The starting design is a 117-residue nanobody that sets all three of its binding loops, the CDRs, against a patch of helices and loops on glucosamine-6-phosphate deaminase. Every structure and binding outcome here is computed, and none has been measured.

The target sequence: MRLIPLLDKNQVGRWSALYIAEKIKSYKPTAERPFVLGCPTGGTPLATYQHLIELHKQGELSFEHVVTFNMDEYVGIPSDHPESYYSFMHNNFFSQIDIPAENINLLDGNAEDLEAECARYEAKIKQYGKINLFMGGVGVDGHIAFNEPASSLASRTRVKTLTEDTRMVNSRFFDSLEQVPKLALTVGVGTLLDSEEILILVTGHNKAQALEAAVEGSVNHLWTISALQLHPKAMIVCDQPSTMELKVKTVRYFHELEAENIKNI

The starting nanobody: QLQLVESGGGLVQAGGSMRLSCAASGFSFIYSMGWHRQAPGKQRELVAKIQGSYIKYDDSVKGRFTISRDNTKNTVYLQMNSLKVEDTAVYYCAATLLRRPSPEEYWGQGTQVTVSS

Predicted starting complex, target first:
């Protein structure tokens, strides 16, 4: 595992965007061999998306041969609902870059057969072989996507009942807790681990316990982010507040290993 | 009741100008809008596309045609200057929605543009 300890959220966003841009450009994607990017929603990736859009507008990066897959979607809300992950991705990324519509892959939370939709999504990922880089965030409870505590570390894309804690955290984006969906479609931990590379962004002091579990804890399903320890090319990019539960020697160790990759941010 | 309504076509002499309009109604989200054209005996081809802030033109119309969009009215415009006889075609408005599992395209009825020498 790599850990990239940075100063703040803005550095996390900029560093991660430059990393993604370099991975896309060095891959030299074509229509026959696209770069496959996994995309999260939420507040954490916003700065990363903004920097990627800036690089695109400057002519330094094209998404013409990029294919995207999102992690999750709520069940049973309108696609144009302001809090749908469809709306999030449209408004904060896709509408501001040159990605073709046919290259955008989103889970359909309104599919007639939700299990068939999950199977379709898994088959579509497999059609491309691997996701080249899956970017994500982490919940306060250490979940990745909607893989909440006790989710199988071998889980696939599936329908998931949301916990009360997740619904309460997300309720700040709805008019009431009762309006927060009770079900979601989510890629599984196993689905994420099949990726060639994984990039997890961790920002804020409220994520510090999850970051400790990911880096210093044991692999266990109560902290599904801890499954990153099994992946040969997993990376965490974090800000200083999120490191406050890590041992000083752990943070110092990774800062020394990554010094050349950090100093030019 | 999703609907694309084109206007502005007609007859114009070579070197002239024309502006096409397309109003979209009943759509919640539109990922991209654009103009295609089909000359007699040819396949329909892209002329111009607008996708948020991203704009693409066919090489044959660069510098002569300008696409723009009124975000408040879901209306796309094609300003066509320095028209050539080769620009004679039926011009179709298109809108693309990000539907799942795959995007959907919607088309207008088309409007004839005829450029006389």
């Amino acid at each position: 595992m790599r850990l990239i300890p940075l100063l703040d959220k803005n550095q996390v966003g900029r560093w991660s965007a430059l990393y993604i841009a370099e991975k896309i450009k060095s891959y030299k994607p074509t229509a026959e061999r696209p770069f496959v990017l996994g995309c999260p929603t939420g507040g954490t990736p916003l700065a990363t998306y903004q920097h990627l859009i800036e690089l695109h507008k400057q002519g330094e990066l094209s998404f013409e041969h990029v294919v995207t897959f999102n992690m999750d979607e709520y069940v049973g809300i309108p696609s144009d609902h302001p809090e749908s992950y469809y709306s999030f991705m449209h408004n904060n990324f896709f509408s501001q870059i040159d990605i073709p519509a046919e290259n955008i892959n989103l889970l359909d939370g309104n599919a007639e057969d939700l299990e068939a939709e999950c199977a379709r999504y898994e088959a579509k990922i497999k059609q491309y072989g691997k996701i080249n880089l899956f970017m994500g965030g982490v919940g306060v409870d250490g979940h990745i996507a909607f893989n909440e505590p006790a989710s199988s570390l071998a889980s696939r894309t599936r329908v998931k009942t949301l916990t009360e804690d997740t619904r309460m955290v997300n309720s700040r984006f709805f008019d009431s807790l009762e309006q927060v969906p009770k079900l979601a479609l989510t890629v599984g931990v196993g689905t994420l681990l099949d990726s060639e590379e994984i990039l997890i962004l961790v920002t804020g002091h409220n994520k510090a316990q999850a970051l400790e579990a990911a880096v210093e804890g044991s692999v266990n399903h109560l902290w599904t982010i801890s499954a990153l320890q099994l992946h040969p090319k997993a990376m965490i990019v974090c800000d200083q507040p999120s490191t406050m539960e890590l041992k000083v020697k752990t943070v110092r160790y990774f800062h020394e290993l990554e010094a050349e990759n950090i100093k030019n941010i | 009741q999703l609907q694309l309504v084109e206007s502005g076509g007609g007859l114009v002499q070579a070197g002239g100008s024309m502006r096409l309009s397309c109003a979209a109604s009943g759509f919640s989200f539109i990922y991209s809008m654009g103009w295609h054209r089909q000359a007699p005996g040819k396949q329909r081809e892209l002329v111009a596309k607008i996708q948020g802030s991203y704009i693409k033109y066919d090489d044959s119309v660069k510098g002569r045609f300008t696409i723009s969009r009124d975000n408040t009215k879901n209306t796309v415009y094609l300003q066509m200057n320095s028209l050539k006889v080769e620009d004679t075609a039926v011009y179709y408005c298109a809108a693309t929605l990000l539907r799942r599992p795959s995007p959907e395209e919607y088309w207008g009825q088309g409007t004839q543009v005829t450029v006389s020498s």

Residues are numbered sequentially along each chain, without an antibody numbering scheme. In CDR1, Ser28 hydrogen-bonds to the target's Asp80, Phe29 lies against a surface that includes the target's Tyr86 and His90, and Tyr31 nestles among the target's His90, Phe94, Ala101 and Ile104. In CDR2, Gln51 hydrogen-bonds to the target backbone, while Tyr54 rests by the target's His56. CDR3 supplies Leu98, Arg100, Pro101 and Pro103. Each candidate is built from and compared with the parent, meaning the best design so far.

The first candidate combines p.Tyr31Val and p.Tyr54Asn, and is expected to be a much weaker binder. In the parent, Tyr31 both packs and hydrogen-bonds to the backbone of the target's Phe94 and Ile99, while Tyr54 covers the target's His56, Ile97 and Asp98. With both rings gone, the nanobody cannot be placed reliably. Lost packing is a likely cause, though either mutation could be responsible.

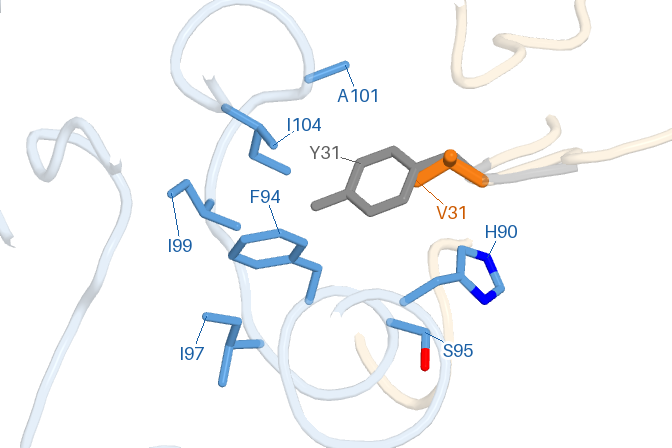
The p.Tyr31Val mutation is laid onto the parent's pose, with the old side chain gray, the new one orange, and target residues including His90, Phe94 and Ile104 blue. Here and below, any dashes link polar atoms that lie close in one sampled model; the text goes by what most predictions agree on, which may be fewer bonds.

On its own, p.Tyr31Lys is predicted to destabilize the complex severely. No dependable binding mode emerges. Lysine would bring a flexible, charged chain to the target's nonpolar Phe94, Ala101 and Ile104, probably a poor substitute for a flat ring.

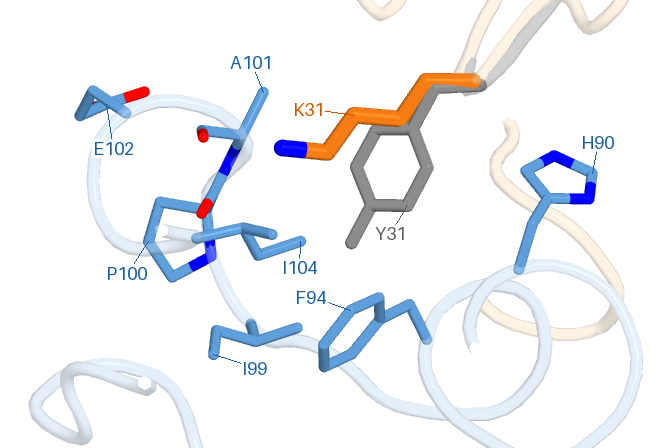
Overlaid on the parent's pose, p.Tyr31Lys appears with the target's Phe94, Ala101 and Ile104.

In CDR2, p.Gln51Asn is expected to reduce affinity. Glutamine hydrogen-bonds to the backbone of the target's Ile97 and Ile99. Asparagine has the same amide on a chain one carbon shorter and may fail to reach, although the modelled complex is too uncertain to confirm this.

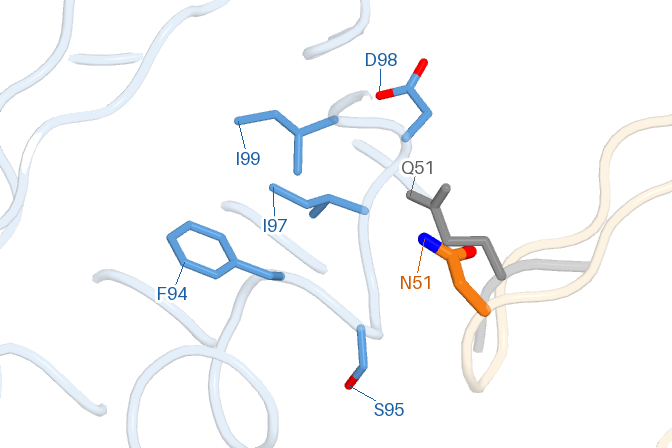
The p.Gln51Asn site is shown beside the target's Phe94, Ile97 and Ile99.

With p.Ser53Gly, predicted affinity stays about the same. This CDR2 serine only grazes the target's Lys57, Ser95 and Gln96, and glycine still brushes Ser95, so there seems little to lose. The starting design remains the parent.

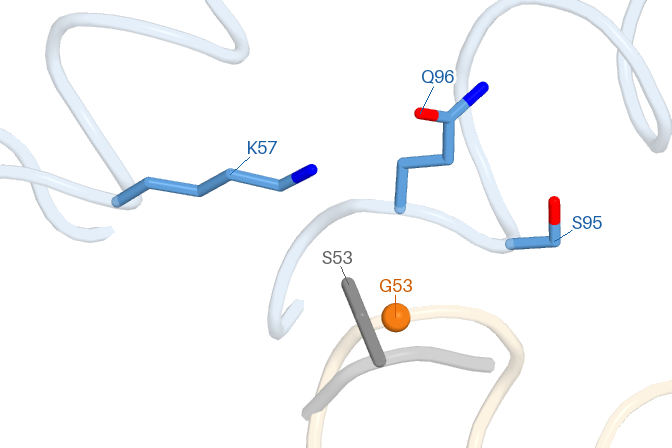
The target's Lys57, Ser95 and Gln96 are drawn around p.Ser53Gly.

A candidate carrying p.Phe29Leu and p.Ser53Thr is expected to be a stronger binder. Leu29 keeps the contacts with the target's Tyr86 and His90 but gives up Asp80 and Ser87. Thr53 forms a backbone-to-backbone hydrogen bond with the target's Ser95, and the backbone of the binder's Ile30 gains one to the target's His90. The loops may be settling more snugly, though neither mutation can take sole credit. Both go forward in the new parent.

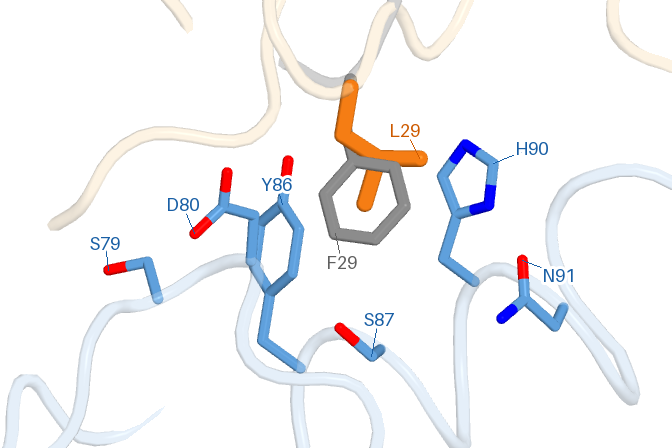
Here p.Phe29Leu faces the target's Asp80, Tyr86, Ser87 and His90.

Introducing p.Tyr54Asn alone is predicted to destabilize the complex. Asparagine hydrogen-bonds to the target's His56 and Ile97 backbone and still touches Asp98, while the binder's Leu29 picks up the target's Ser87. The ring's packing against His56 and Ile97 is gone, however. New hydrogen bonds may not repay that loss, since polar groups must give up bonds to water to form them.

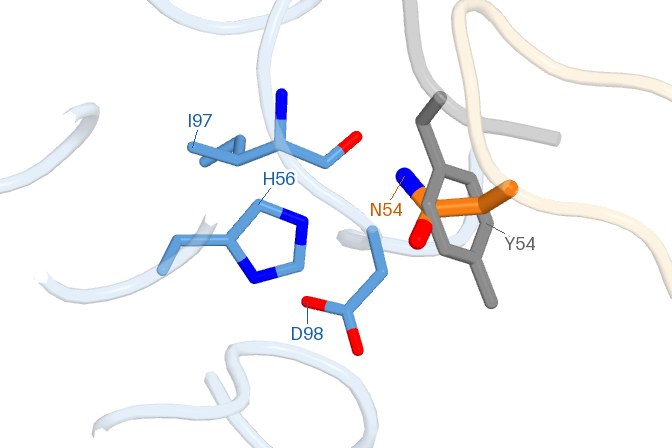
The p.Tyr54Asn mutation is seen with the target's His56, Ile97 and Asp98.

Together, p.Leu29Phe and p.Ile55Thr are expected to reduce affinity. Phe29 regains the target's Asp80 and Ser87, and the binder's Gly52 adds a backbone bond with the target's Ser95, but the bond from the binder's Ile30 to the target's His90 disappears. Position 55 in CDR2 makes no lasting contact either way. A shift in CDR1 could explain the result, as could an indirect effect of Thr55.

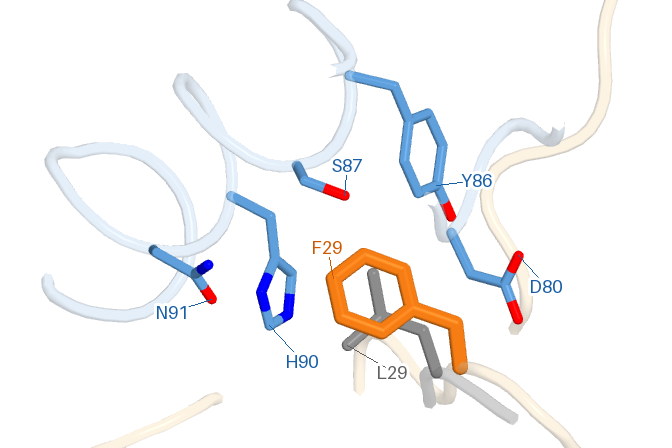
A close-up shows p.Leu29Phe near the target's Asp80, Tyr86, Ser87 and His90.

In CDR3, p.Leu98Ile and p.Pro101Val give what is expected to be a weaker binder. Ile98 still meets the target's Tyr86, Ala101 and Ile104, and Val101 still meets the target's Arg120. But position 98 loses its backbone hydrogen bond to Tyr86, and the binder's Arg100 loses its bonds to the target's Ser79 and Leu107 and its packing against Leu106. Branching close to the backbone, or removing a rigid proline, may reshape the loop.

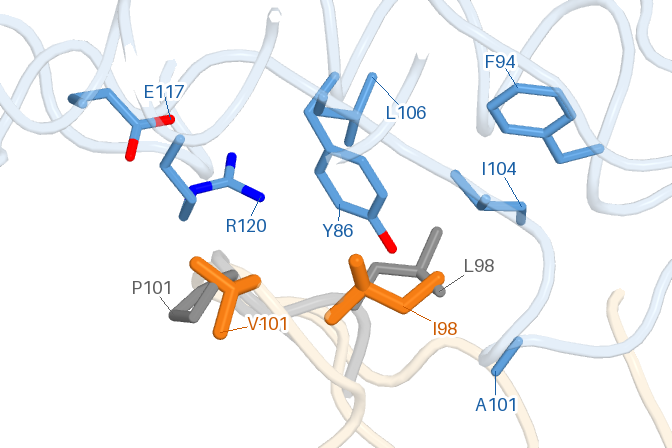
Both p.Leu98Ile and p.Pro101Val appear with the target's Tyr86, Ile104 and Arg120.

Pairing p.Tyr31Phe with p.Thr96Tyr is predicted to destabilize the complex. Phe31 lacks the hydroxyl that bonded to the target backbone, though it adds packing against the target's His90, and the binder's Gly52 gains a backbone bond with the target's Ser95. In CDR3, Thr96 only skimmed the target's Ala101, and the larger tyrosine finds no steady partner. These contacts do not reveal which mutation is costly.

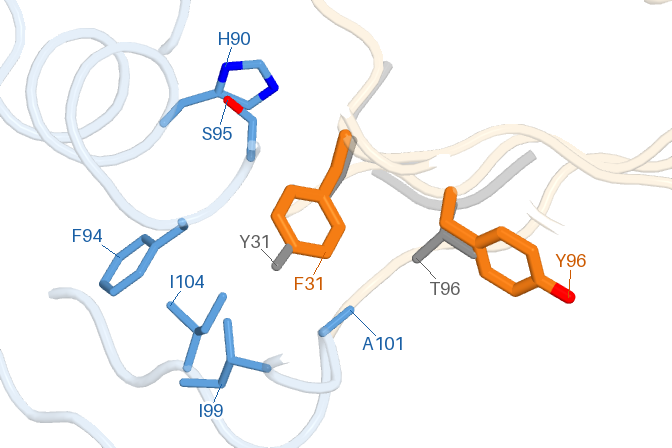
The p.Tyr31Phe and p.Thr96Tyr pair is drawn with the target's His90, Phe94 and Ala101.

Next come p.Ser28Phe and p.Pro103Leu, which are expected to reduce affinity sharply. The candidate has no trustworthy docked position. Phenylalanine cannot reproduce serine's hydrogen bond to the target's Asp80, and leucine replaces a compact, stiff ring that rested on the target's Ala101 and Glu102. Either could unsettle the interface.

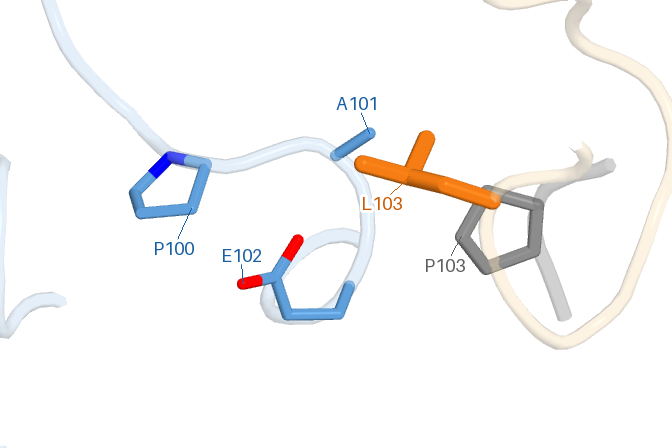
On the parent's pose, p.Pro103Leu is shown by the target's Pro100, Ala101 and Glu102.

With p.Leu29Asn and p.Leu98Ala, the nanobody is expected to be a far weaker binder. Both leucines lean on the target's Tyr86, one from CDR1 and one from CDR3. Making one polar and trimming the other plausibly strips away nonpolar packing there, but the new arrangement cannot be modelled with confidence.

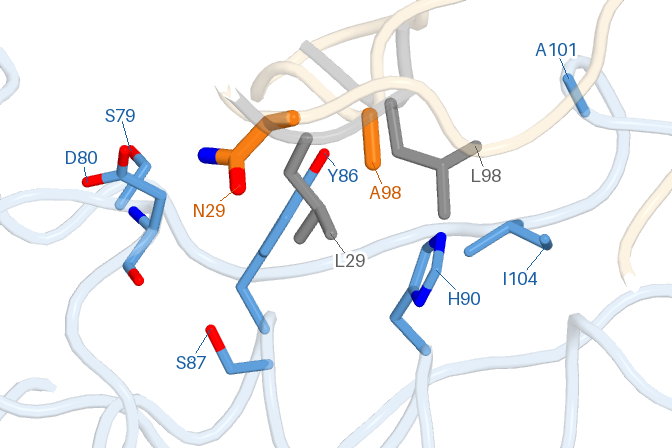
Superimposed on the parent's pose, p.Leu29Asn and p.Leu98Ala lie near the target's Tyr86, His90 and Ile104.

By itself, p.Tyr31Phe is expected to enhance affinity. The hydrogen bonds to the target backbone vanish, but the ring holds on to the target's Phe94, Ala101 and Ile104 and adds His90. This mostly nonpolar site apparently values the ring more than the hydroxyl. The candidate becomes the parent, and the comparison points to p.Thr96Tyr as the liability in the earlier pair.

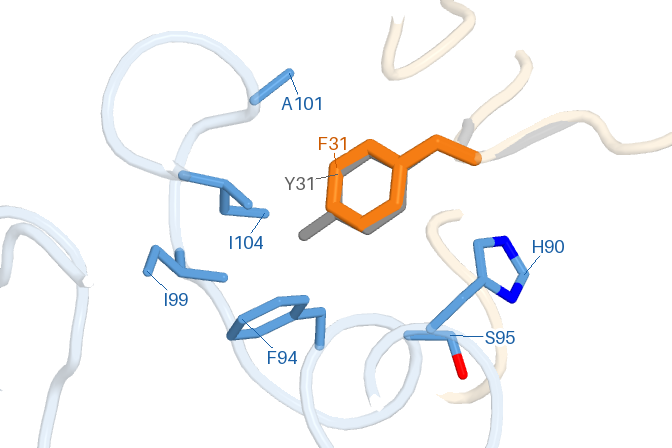
The target's His90, Phe94, Ala101 and Ile104 surround p.Tyr31Phe.

The combination of p.Ile30Leu and p.Thr53Phe is predicted to destabilize the complex greatly. Both parent residues bond through their backbones, Ile30 to the target's His90 and Thr53 to its Ser95. No convincing placement survives. A bulky ring may not fit where the chains approach so closely, though Leu30 could also disturb CDR1.

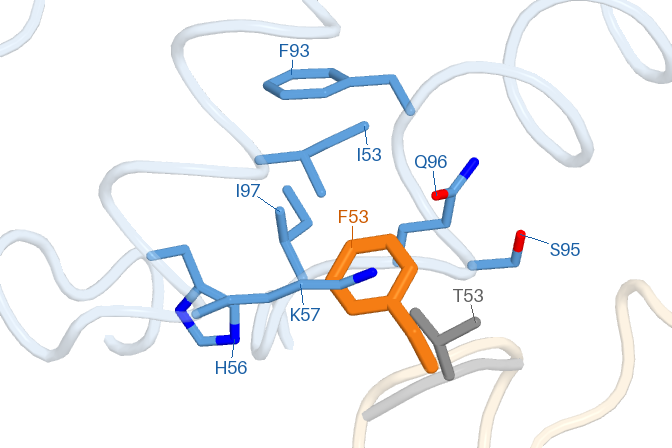
Laid onto the parent's pose, p.Thr53Phe appears with the target's Lys57, Ser95 and Gln96.

Adding p.Leu29Tyr and p.Arg100Pro yields what is expected to be a stronger binder. Tyr29 spans the target's Asp80, Tyr86 and Ser87 and lets go of His90. Pro100 forfeits arginine's hydrogen bonds to the target's Ser79 and Leu107, and lies against the target loop of Leu106, Leu107 and Asp108. Tyrosine may suit its partly polar surroundings and proline may stiffen CDR3, but their shares cannot be separated. The parent now carries both.

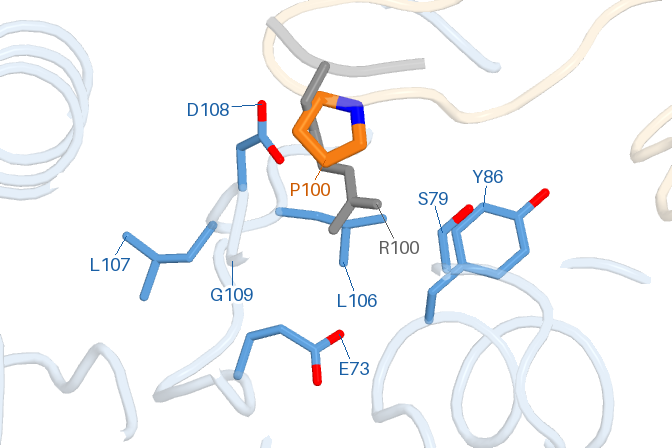
The p.Arg100Pro mutation is shown with the target's Ser79, Leu106, Leu107 and Asp108.

A candidate with p.Ile30Gln and p.Tyr54Trp is expected to be a much weaker binder. In this parent, Ile30 makes only glancing contact with the target's His90, while Tyr54 fits against the target's His56, Ile97 and Asp98. Tryptophan may be too large, or glutamine may alter CDR1. Without a reliable structure, the cause stays open.

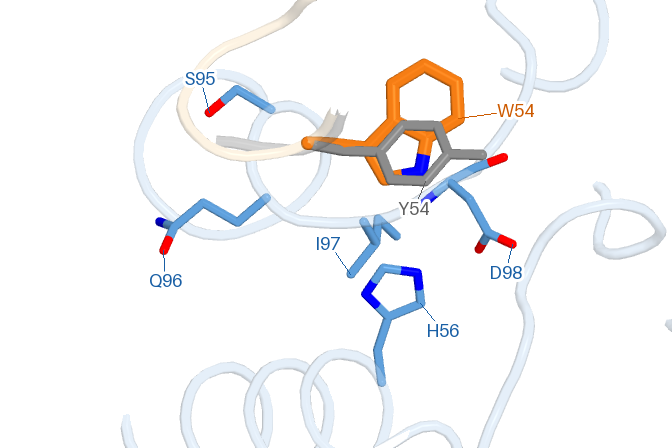
Set on the parent's pose, p.Tyr54Trp faces the target's His56, Ile97 and Asp98.

Making p.Gln51Met and p.Leu98Tyr together is expected to reduce affinity steeply. Methionine has no amide to replace Gln51's bonds to the backbone of the target's Phe94, Ile97 and Ile99. Tyrosine may crowd the space that leucine fills beside the target's Tyr86, Ala101 and Ile104. Both are inferences, as the candidate's position on the target is uncertain.

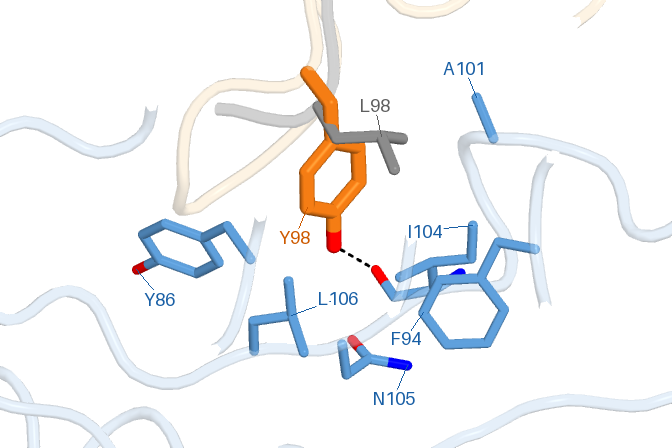
This view places p.Leu98Tyr among the target's Tyr86, Ala101 and Ile104.

The mutations p.Tyr29Glu and p.Leu98Thr are predicted to destabilize the complex heavily. No clear binding mode is found. Glutamate would put a negative charge near the target's Asp80, and threonine offers less nonpolar surface to the target's Tyr86 and Ile104, so both may contribute.

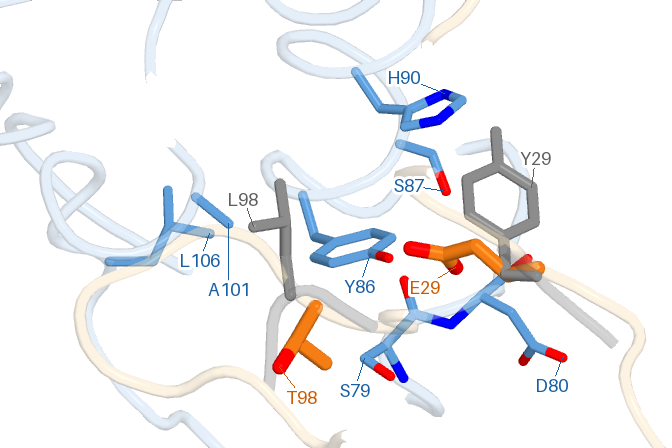
Mapped onto the parent's pose, p.Tyr29Glu and p.Leu98Thr appear with the target's Asp80, Tyr86 and Ala101.

The best design overall differs from the start by p.Phe29Tyr, p.Tyr31Phe, p.Ser53Thr and p.Arg100Pro. It is expected to be a much stronger binder than the starting nanobody, and its interface is modelled with confidence.

Its sequence: QLQLVESGGGLVQAGGSMRLSCAASGFSYIFSMGWHRQAPGKQRELVAKIQGTYIKYDDSVKGRFTISRDNTKNTVYLQMNSLKVEDTAVYYCAATLLRPPSPEEYWGQGTQVTVSS

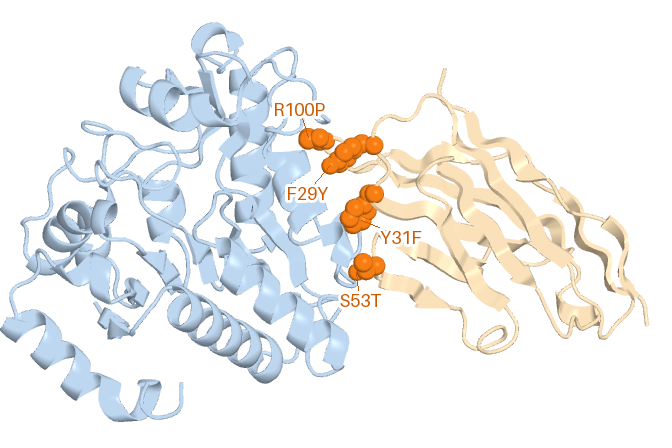
The whole final complex has the target in pale blue, the binder in pale orange, and side chains that differ from the start as orange spheres.

Against this target, the predictions favor closely fitted nonpolar packing supported by hydrogen bonds to the target backbone. Binder position 31 does best with phenylalanine against the target's His90, Phe94, Ala101 and Ile104. Position 98 favors leucine beside the target's Tyr86, although its replacements all came with a second mutation. In CDR2, the preferences are glutamine at 51 for its reach, tyrosine at 54 for its ring, and a small residue such as threonine at 53.

Around these, the predictions favor tyrosine at binder position 29 together with proline at 100, and the best design retains Ser28, Pro101 and Pro103. They argue against lysine at 31, a shorter amide at 51, and trading the ring at 54 for a small polar group. More tentatively, because the evidence comes from paired mutations, they discourage extra bulk at 28, 53, 54, 96 and 98, and small polar or acidic side chains at 29.